The starting design is a nanobody that sits with its CDR2 and CDR3 against a helix and the neighbouring strands of small nuclear ribonucleoprotein E. Every structure and effect described here is computed, and none has experimental confirmation.

The target sequence is MSSKQTKQTNLPPINLIFKFLQQSSVVTIWLYEQTQSRIQGKIRGFDEFMNIVIDDAVELSNGKKSELGRILLKGDNITLISSLDV

The starting nanobody sequence is QVQLVESVGGLVQPGDSLRLSCAASGPTFSISSMAWFRQVPGKEREFVSHIFRSGRPFYADSVEGRFTISRDSAKRTVYLQMNTLAPEDTAAYYCAATLRRRLNWLEPEAFDSWGQGTLVTVSS

Predicted starting complex, target first:
């Protein structure tokens, strides 16, 4: 299997988020104004405003990994969503 | 309290089409979104399709390309057009609605109101 990181404008297509959810993909999410940090986990749910629930979430920042559990990310803070296995 | 009533289902042949409707009554202006689920005896309810208030639809992979969800806000009705029906589509179909914006709308627990269910049988 080969996968490629999907580039995002300011808001990812909601259909791609739906596909990630259905496939139980592990996604990587970059947040607005946060350099050198990202969130990884599985999408559990979302709404039409791109608010996203992430399960088994971990924060990767400056070589440090922090387990966050289940979190809600507000859509206006998200800059990029990618999957390692799509 | 929102009440949901599905149309009568039916017995059809493989390849046939069938259109289900779900009429909502009560304080329907508060409905955030509506969905269709289906259930085969002995299994959990399975997500089929969802439509947000904006009209944006989503479909389970097993029905995408064959089923279409739509709504008529004037009549407070949601429809499920089912084309190219196959025996694996045989199930009880349920209309559901939620009054709150829910992020877990692929799960039955997200919905506040349910129809009584209507049987669709696809036989050869």

Numbering is sequential along each chain and follows no antibody scheme. The binder's Phe47, Phe58, Trp105 and Leu106 gather around Phe18 on the target's helix. In CDR3, Leu103 lies along the target's strands and makes a main-chain hydrogen bond with its Phe46. In CDR2, Phe52 and Ser54 meet the target's Glu48. Each mutant is compared with its parent, the best design so far.

The complex with the Y59V mutant is predicted to be tighter than with the parent. Tyrosine and valine at this CDR2 position both only graze the target's Phe18 and Gln22. The difference is nearby, where the binder's Asp61 now rests against Gln22 and hydrogen-bonds to it. Perhaps removing the ring lets this stretch settle against the helix. Y59V is carried forward.

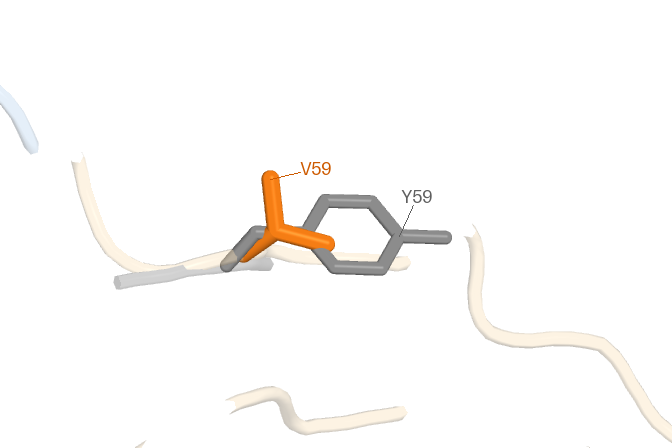
Y59V, with the old side chain gray and the new one orange; target residues, blue in the close-ups, are too distant to appear here. Dashes in these pictures mark polar contacts in a single prediction; some don't hold up in repeat predictions, and the text doesn't count them.

With R102D/L106F in CDR3, the predicted outcome is a decline in binding. Asp102 gives up arginine's faint touch on the target's Phe46, while Phe106 meets the target's Phe18 and Leu21 just as leucine did. Elsewhere, the binder's Phe52 trades the target's Asp47 for Ile14, Phe58 leaves Phe46, and Asp61 loses its backbone hydrogen bond to Gln22. These shifts may account for the decline. The parent stays.

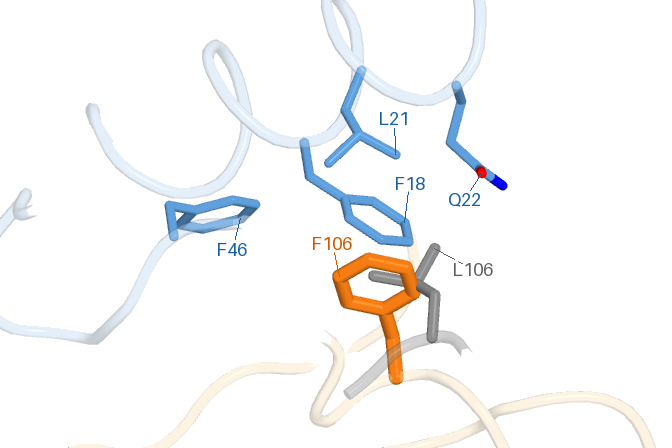
L106F beside the target's Phe18, Leu21, Gln22 and Phe46.

R102D on its own impairs predicted binding. Either side chain only brushes the target's Phe46, but the neighbouring binder residue Arg101 comes away from the target's Asp47. A new carboxylate near this acidic patch may unsettle the loop in its present arrangement. The mutation is set aside.

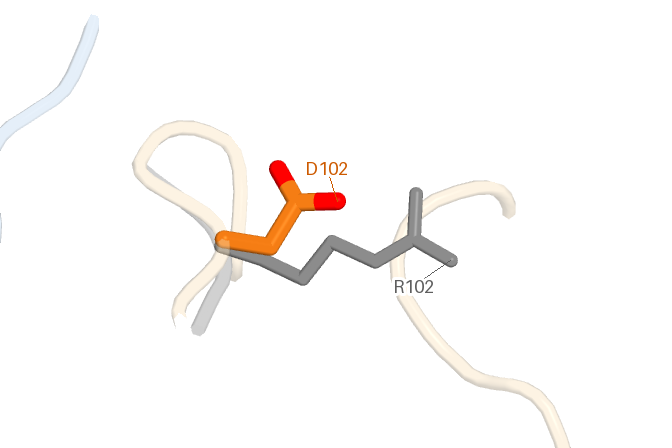
R102D, with no target residue near enough to draw.

The F58Y/L103Y mutant is expected to bind less tightly than the parent. Tyr58 keeps the target's Phe18 and Phe46 but loses Ile14. Tyr103 retains the main-chain bond to Phe46 and reaches the target's Asp47 and Leu72, letting go of Ile52. Both mutations bring a hydroxyl to largely nonpolar surfaces without a new hydrogen bond, and either could be the cost. Neither is kept.

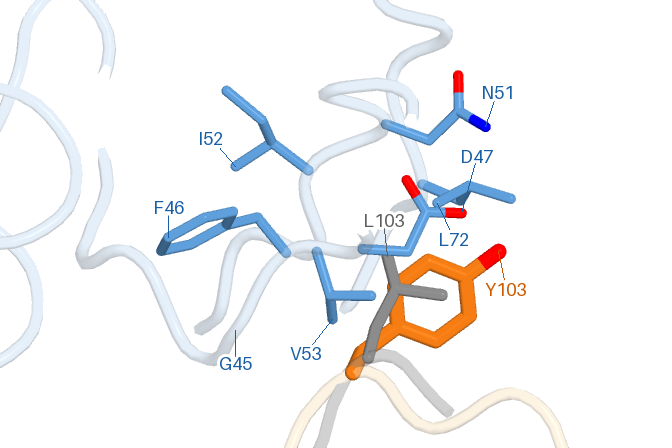
L103Y among target residues including Phe46, Asn51, Val53 and Leu72.

For W105Y/L106D, the modelled result is a steep decline, with no reliable pose to inspect. In the parent, Trp105 covers the target's Phe18 and Phe46 and hydrogen-bonds to the Phe46 backbone, while Leu106 lies on Phe18 and Leu21. A charge on that greasy helix face is a plausible culprit, though the smaller ring at 105 may contribute. The parent stands.

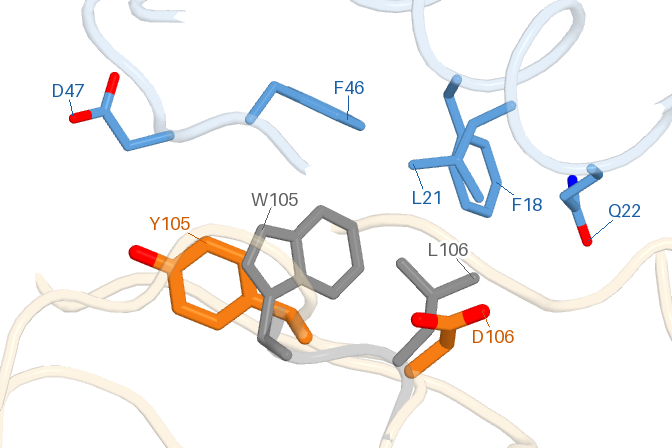
W105Y/L106D laid onto the parent's pose, near the target's Phe18, Leu21 and Phe46.

F52Y/L103F weakens predicted binding. The binder's Tyr52 gains a hydrogen bond to the backbone of the target's Glu48, but it leaves Asp47, and Ser54 loses its own bond to Glu48. Phe103 covers the same strand residues that tyrosine did. The exchange around Glu48 may be a poor one, but the two mutations cannot be separated here, and the mutant is dropped.

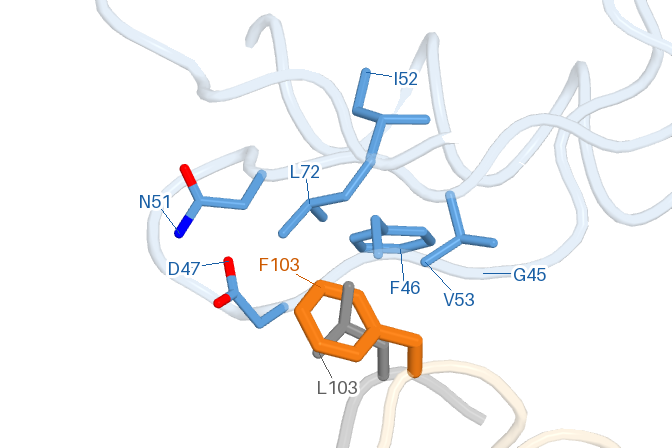
L103F against target residues including Gly45, Phe46, Val53 and Leu72.

The F58I/L103H mutant is predicted to bind far less tightly than the parent, and its placement is too uncertain to read. It removes the ring that spans the target's Ile14, Phe18 and Phe46, and puts a polar imidazole where leucine lay along the strands. Disturbing both hydrophobic contacts at once is probably too much. The parent is retained.

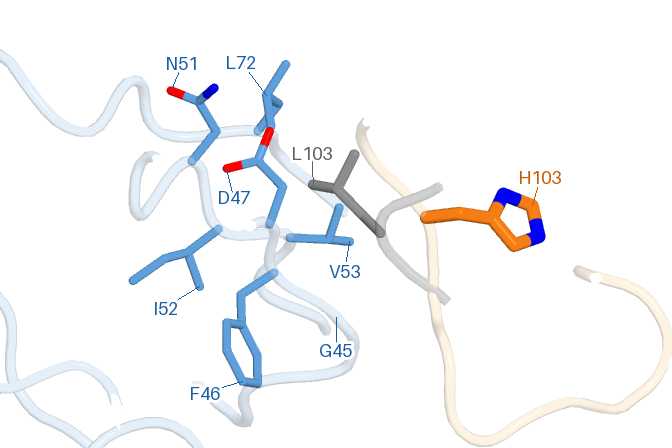
L103H laid onto the parent's pose, near the target's Gly45, Phe46 and Val53.

With F58Y/W105S, predicted binding falls sharply, and again no dependable pose emerges. Both original rings lie on the target's Phe18 and Phe46. Tyr58 still allowed a defined pose when paired with Tyr103, so suspicion falls on serine, which leaves tryptophan's space unfilled in this parent. That remains an inference, and neither mutation is kept.

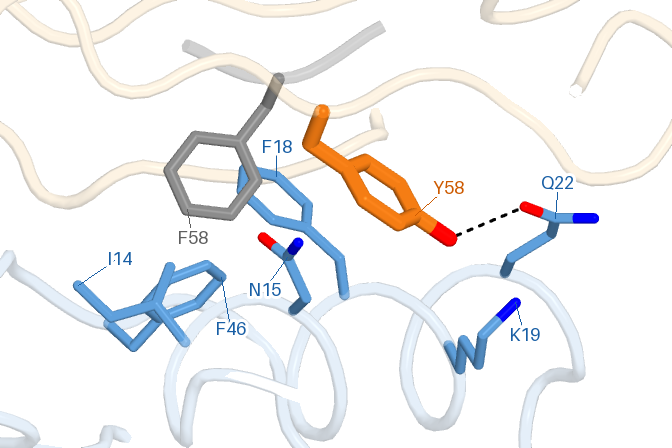
F58Y beside target residues including Ile14, Phe18 and Phe46.

L103F/N104L improves predicted binding, and CDR3 rearranges. Asn104 had no lasting contact, whereas Leu104 settles on the target's Phe18 and Phe46 and takes over the main-chain bond to Phe46 from position 103. Phe103 spreads across the strands as far as the target's Leu72. The binder's Trp105 moves off Phe18 onto the target's Arg44, Gly45 and Val53, and Arg101 lets go of Asp47 and Phe49.

Leucine suits the aromatic patch better than a polar amide would, and L103F brought no net gain alongside F52Y. That points toward Leu104, although it is never tested alone. The pair joins Y59V in the new parent.

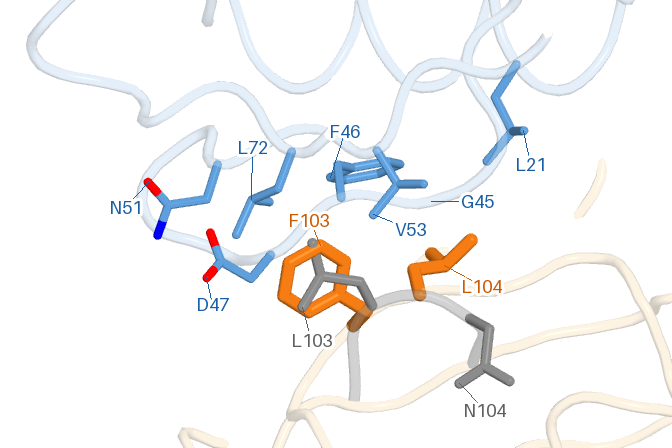
L103F/N104L with target residues including Leu21, Phe46, Val53 and Leu72.

The S54T mutant is expected to bind about as tightly as the parent. Threonine preserves the hydrogen bond from CDR2 to the target's Glu48 and adds some packing against it. The extra methyl seems to be tolerated without earning anything, so serine stays.

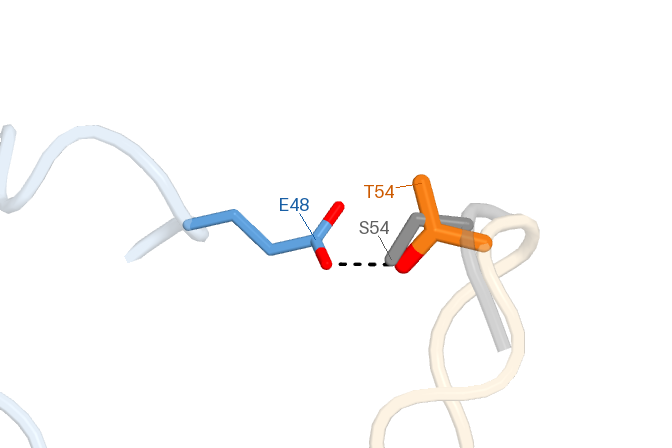
S54T next to the target's Glu48.

For F58D/E107S, the computed outcome is a large decline, without a trustworthy pose. Aspartate puts a charge where Phe58 covered the target's Ile14, Phe18 and Phe46. Serine removes the salt bridge that the binder's Glu107 makes with the target's Arg44 in this parent. Burying a carboxylate looks the more costly on chemical grounds, but the effects are not separated. The mutant is discarded.

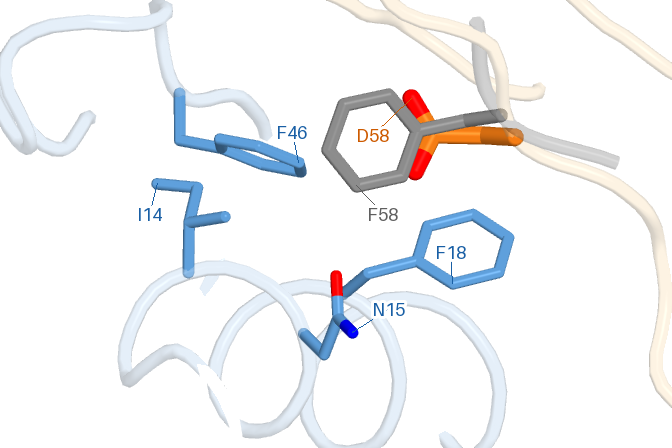
F58D facing the target's Ile14, Asn15, Phe18 and Phe46.

L106F alone greatly impairs predicted binding. Leu106 now lies on the target's Leu21 and Gln22, and the ring shifts to Phe18 and Leu21. The binder's Leu104 loses Phe18 and touches Arg44, Trp105 returns to Phe18, and Phe103 regains a main-chain bond to Phe46. Asp61 loses its hydrogen bonds to Gln22. With tryptophan next door, the larger side chain seems to push CDR3 back toward its earlier arrangement. Leucine stays.

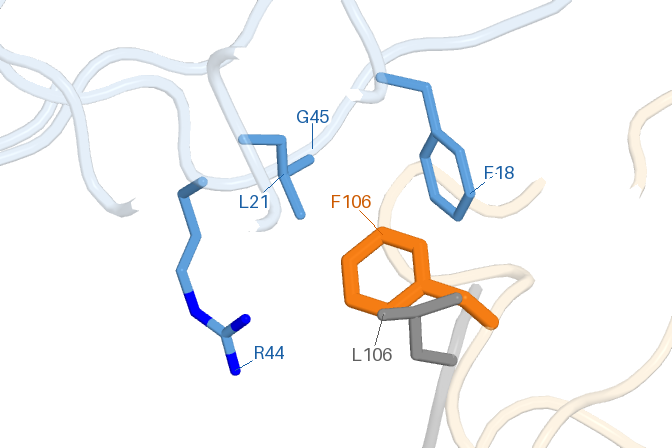
L106F with the parent laid onto the mutant's pose, near the target's Phe18, Leu21, Arg44 and Gly45.

The F103V/E107R mutant is predicted to bind much less tightly than the parent. Valine reaches only the target's Gly45 and Phe46, giving up Asp47, Asn51, Val53 and Leu72. Arg107 has no stable partner where glutamate paired with the target's Arg44, and the binder's Trp105 slips off Gly45. Reduced coverage and a positive charge near an arginine could both contribute. The parent is unchanged.

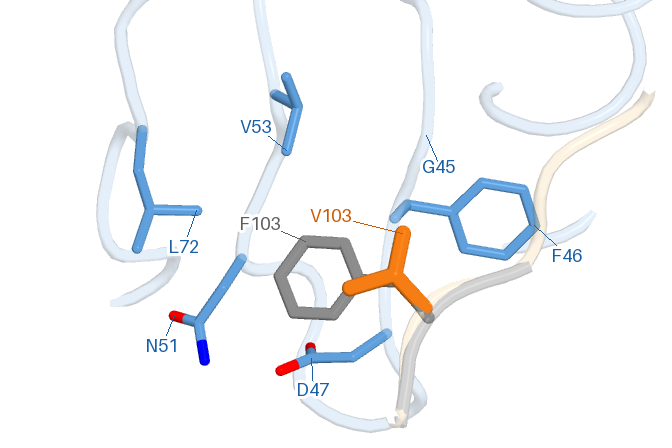
F103V with target residues including Gly45, Phe46, Val53 and Leu72.

With R102D/W105T, the predicted outcome is an improvement. Threonine exchanges tryptophan's packing on the target's Arg44, Gly45 and Val53 for a hydrogen bond to the Arg44 backbone. Asp102, replacing an arginine that hardly met the target, lies near the like charge of the target's Glu48. The binder's Phe103 loses Asn51 and Leu72, and Glu107 moves its salt bridge from the target's Arg44 to Arg70.

The contacts alone do not readily explain the gain. R102D was unfavorable earlier, which hints at Thr105, but that was in a different parent. Tryptophan may have become dispensable once Leu104 covered Phe18. Both mutations are carried forward.

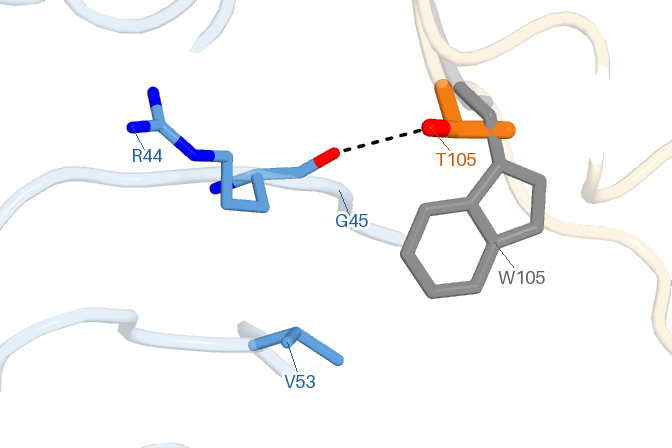
W105T beside the target's Arg44, Gly45 and Val53.

F52G/S54I severely weakens predicted binding. Glycine abandons the target's Phe46, Asp47 and Glu48, and isoleucine touches Glu48 but cannot hydrogen-bond to it. The binder's Arg56 also gives up the salt bridge it makes with Glu48 in this parent and rests on the target's Ile14. CDR2 thus loses both a ring and its polar hold on the acidic loop, which probably explains the drop. Neither mutation is kept.

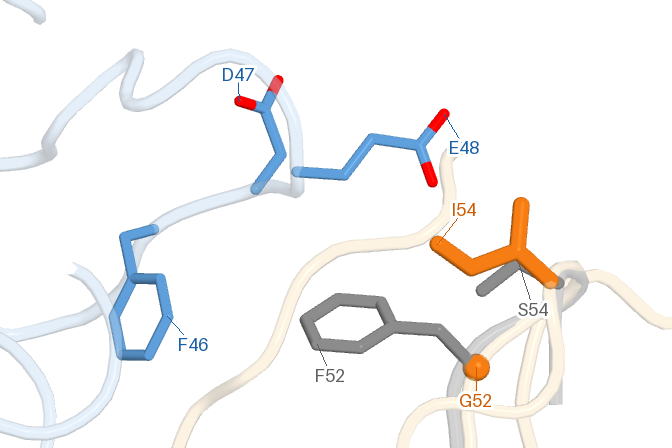
F52G/S54I opposite the target's Phe46, Asp47 and Glu48.

The T105Q/L106F mutant is expected to bind about as well as the parent. Gln105 loses the bond to the target's Arg44 backbone, while Phe106 adds Phe18 to its contacts with the target's Leu21 and Gln22. The binder's Phe103 recovers Asn51 and Leu72, and Arg56 trades its salt bridge to Glu48 for simple contact. Gains and losses may cancel, and Phe106 may be easier to accommodate without tryptophan beside it. The parent stays.

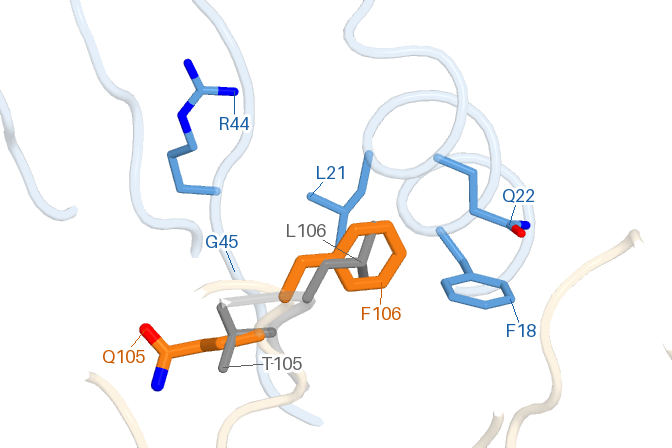
T105Q/L106F near the target's Phe18, Leu21, Gln22, Arg44 and Gly45.

For R56S, the computed outcome is essentially no change. A hydrogen bond from serine replaces arginine's salt bridge to the target's Glu48. A neutral donor apparently serves about as well as a charge at this CDR2 position. Arginine is retained.

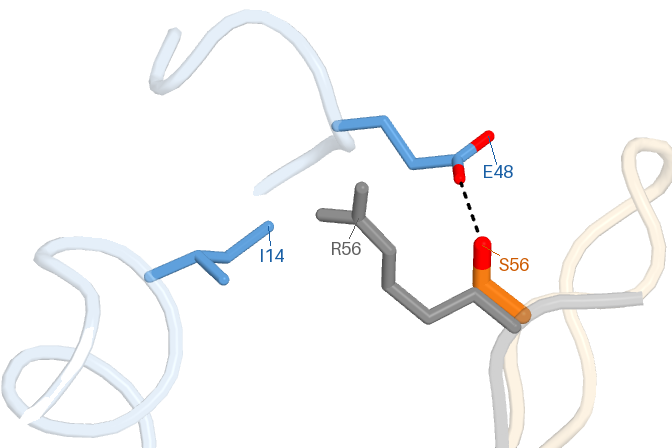
R56S with the target's Ile14 and Glu48.

F103I/E107I hardly moves predicted binding. Ile103 keeps the target's Gly45 and Phe46 but loses Asp47 and Val53, and Ile107 leans on the target's Arg44 instead of pairing with Arg70. The binder's Arg56 loses its salt bridge, and Phe58 leaves Phe46. The contacts do not show why these losses cost so little. They do caution against blaming the F103V/E107R result simply on a missing ring or salt bridge. The parent is kept.

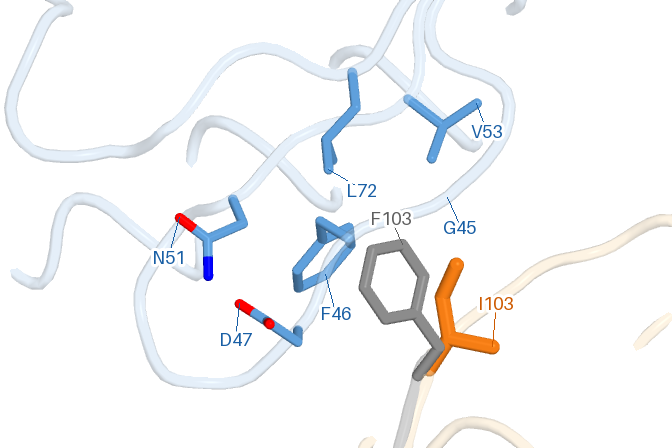
F103I with target residues including Gly45, Phe46, Asp47 and Val53.

The best design overall is Y59V/R102D/L103F/N104L/W105T. It has a confidently modelled interface and is predicted to bind far better than the starting nanobody.

Its sequence is QVQLVESVGGLVQPGDSLRLSCAASGPTFSISSMAWFRQVPGKEREFVSHIFRSGRPFVADSVEGRFTISRDSAKRTVYLQMNTLAPEDTAAYYCAATLRRDFLTLEPEAFDSWGQGTLVTVSS

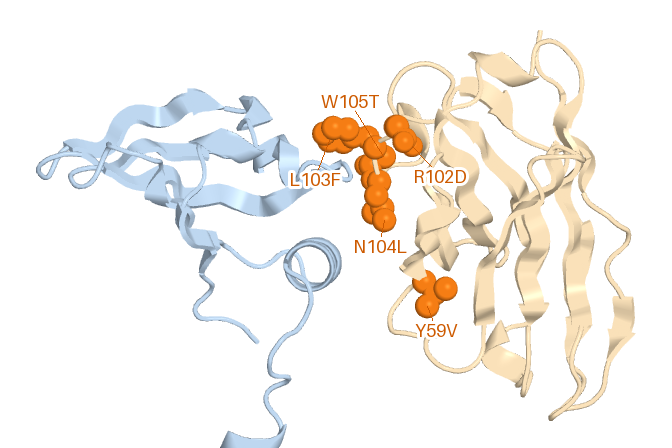
The final complex, with the target pale blue, the binder pale orange and the side chains that differ from the start as orange spheres.

The predictions favor a binder that covers the target's Phe18 and Phe46 with nonpolar side chains. Phe58 and Leu104 do this, helped on Phe18 by the binder's Phe47, and Leu104 also bonds to the Phe46 main chain. Position 103 suits a sizeable hydrophobe along the strands, with phenylalanine retained and isoleucine tolerated alongside E107I. Leucine is the safer choice at 106, since the effect of phenylalanine depends on its surroundings.

Around this core, the predictions favor valine at 59, with Asp61 bonding to the target's Gln22, and threonine at 105 reaching the Arg44 backbone once Leu104 is present. The target's Glu48 is well served by Phe52, a small hydroxyl side chain at 54 and a hydrogen-bond donor at 56. The salt bridges from 56 and 107 appear replaceable, and Asp102 has support only together with Thr105. The changes to avoid, each seen only in a double mutant, are aspartate at 58 or 106, other replacements of Phe58, polar rings at 103, valine at 103 with arginine at 107, and removing both the ring at 52 and the hydroxyl at 54.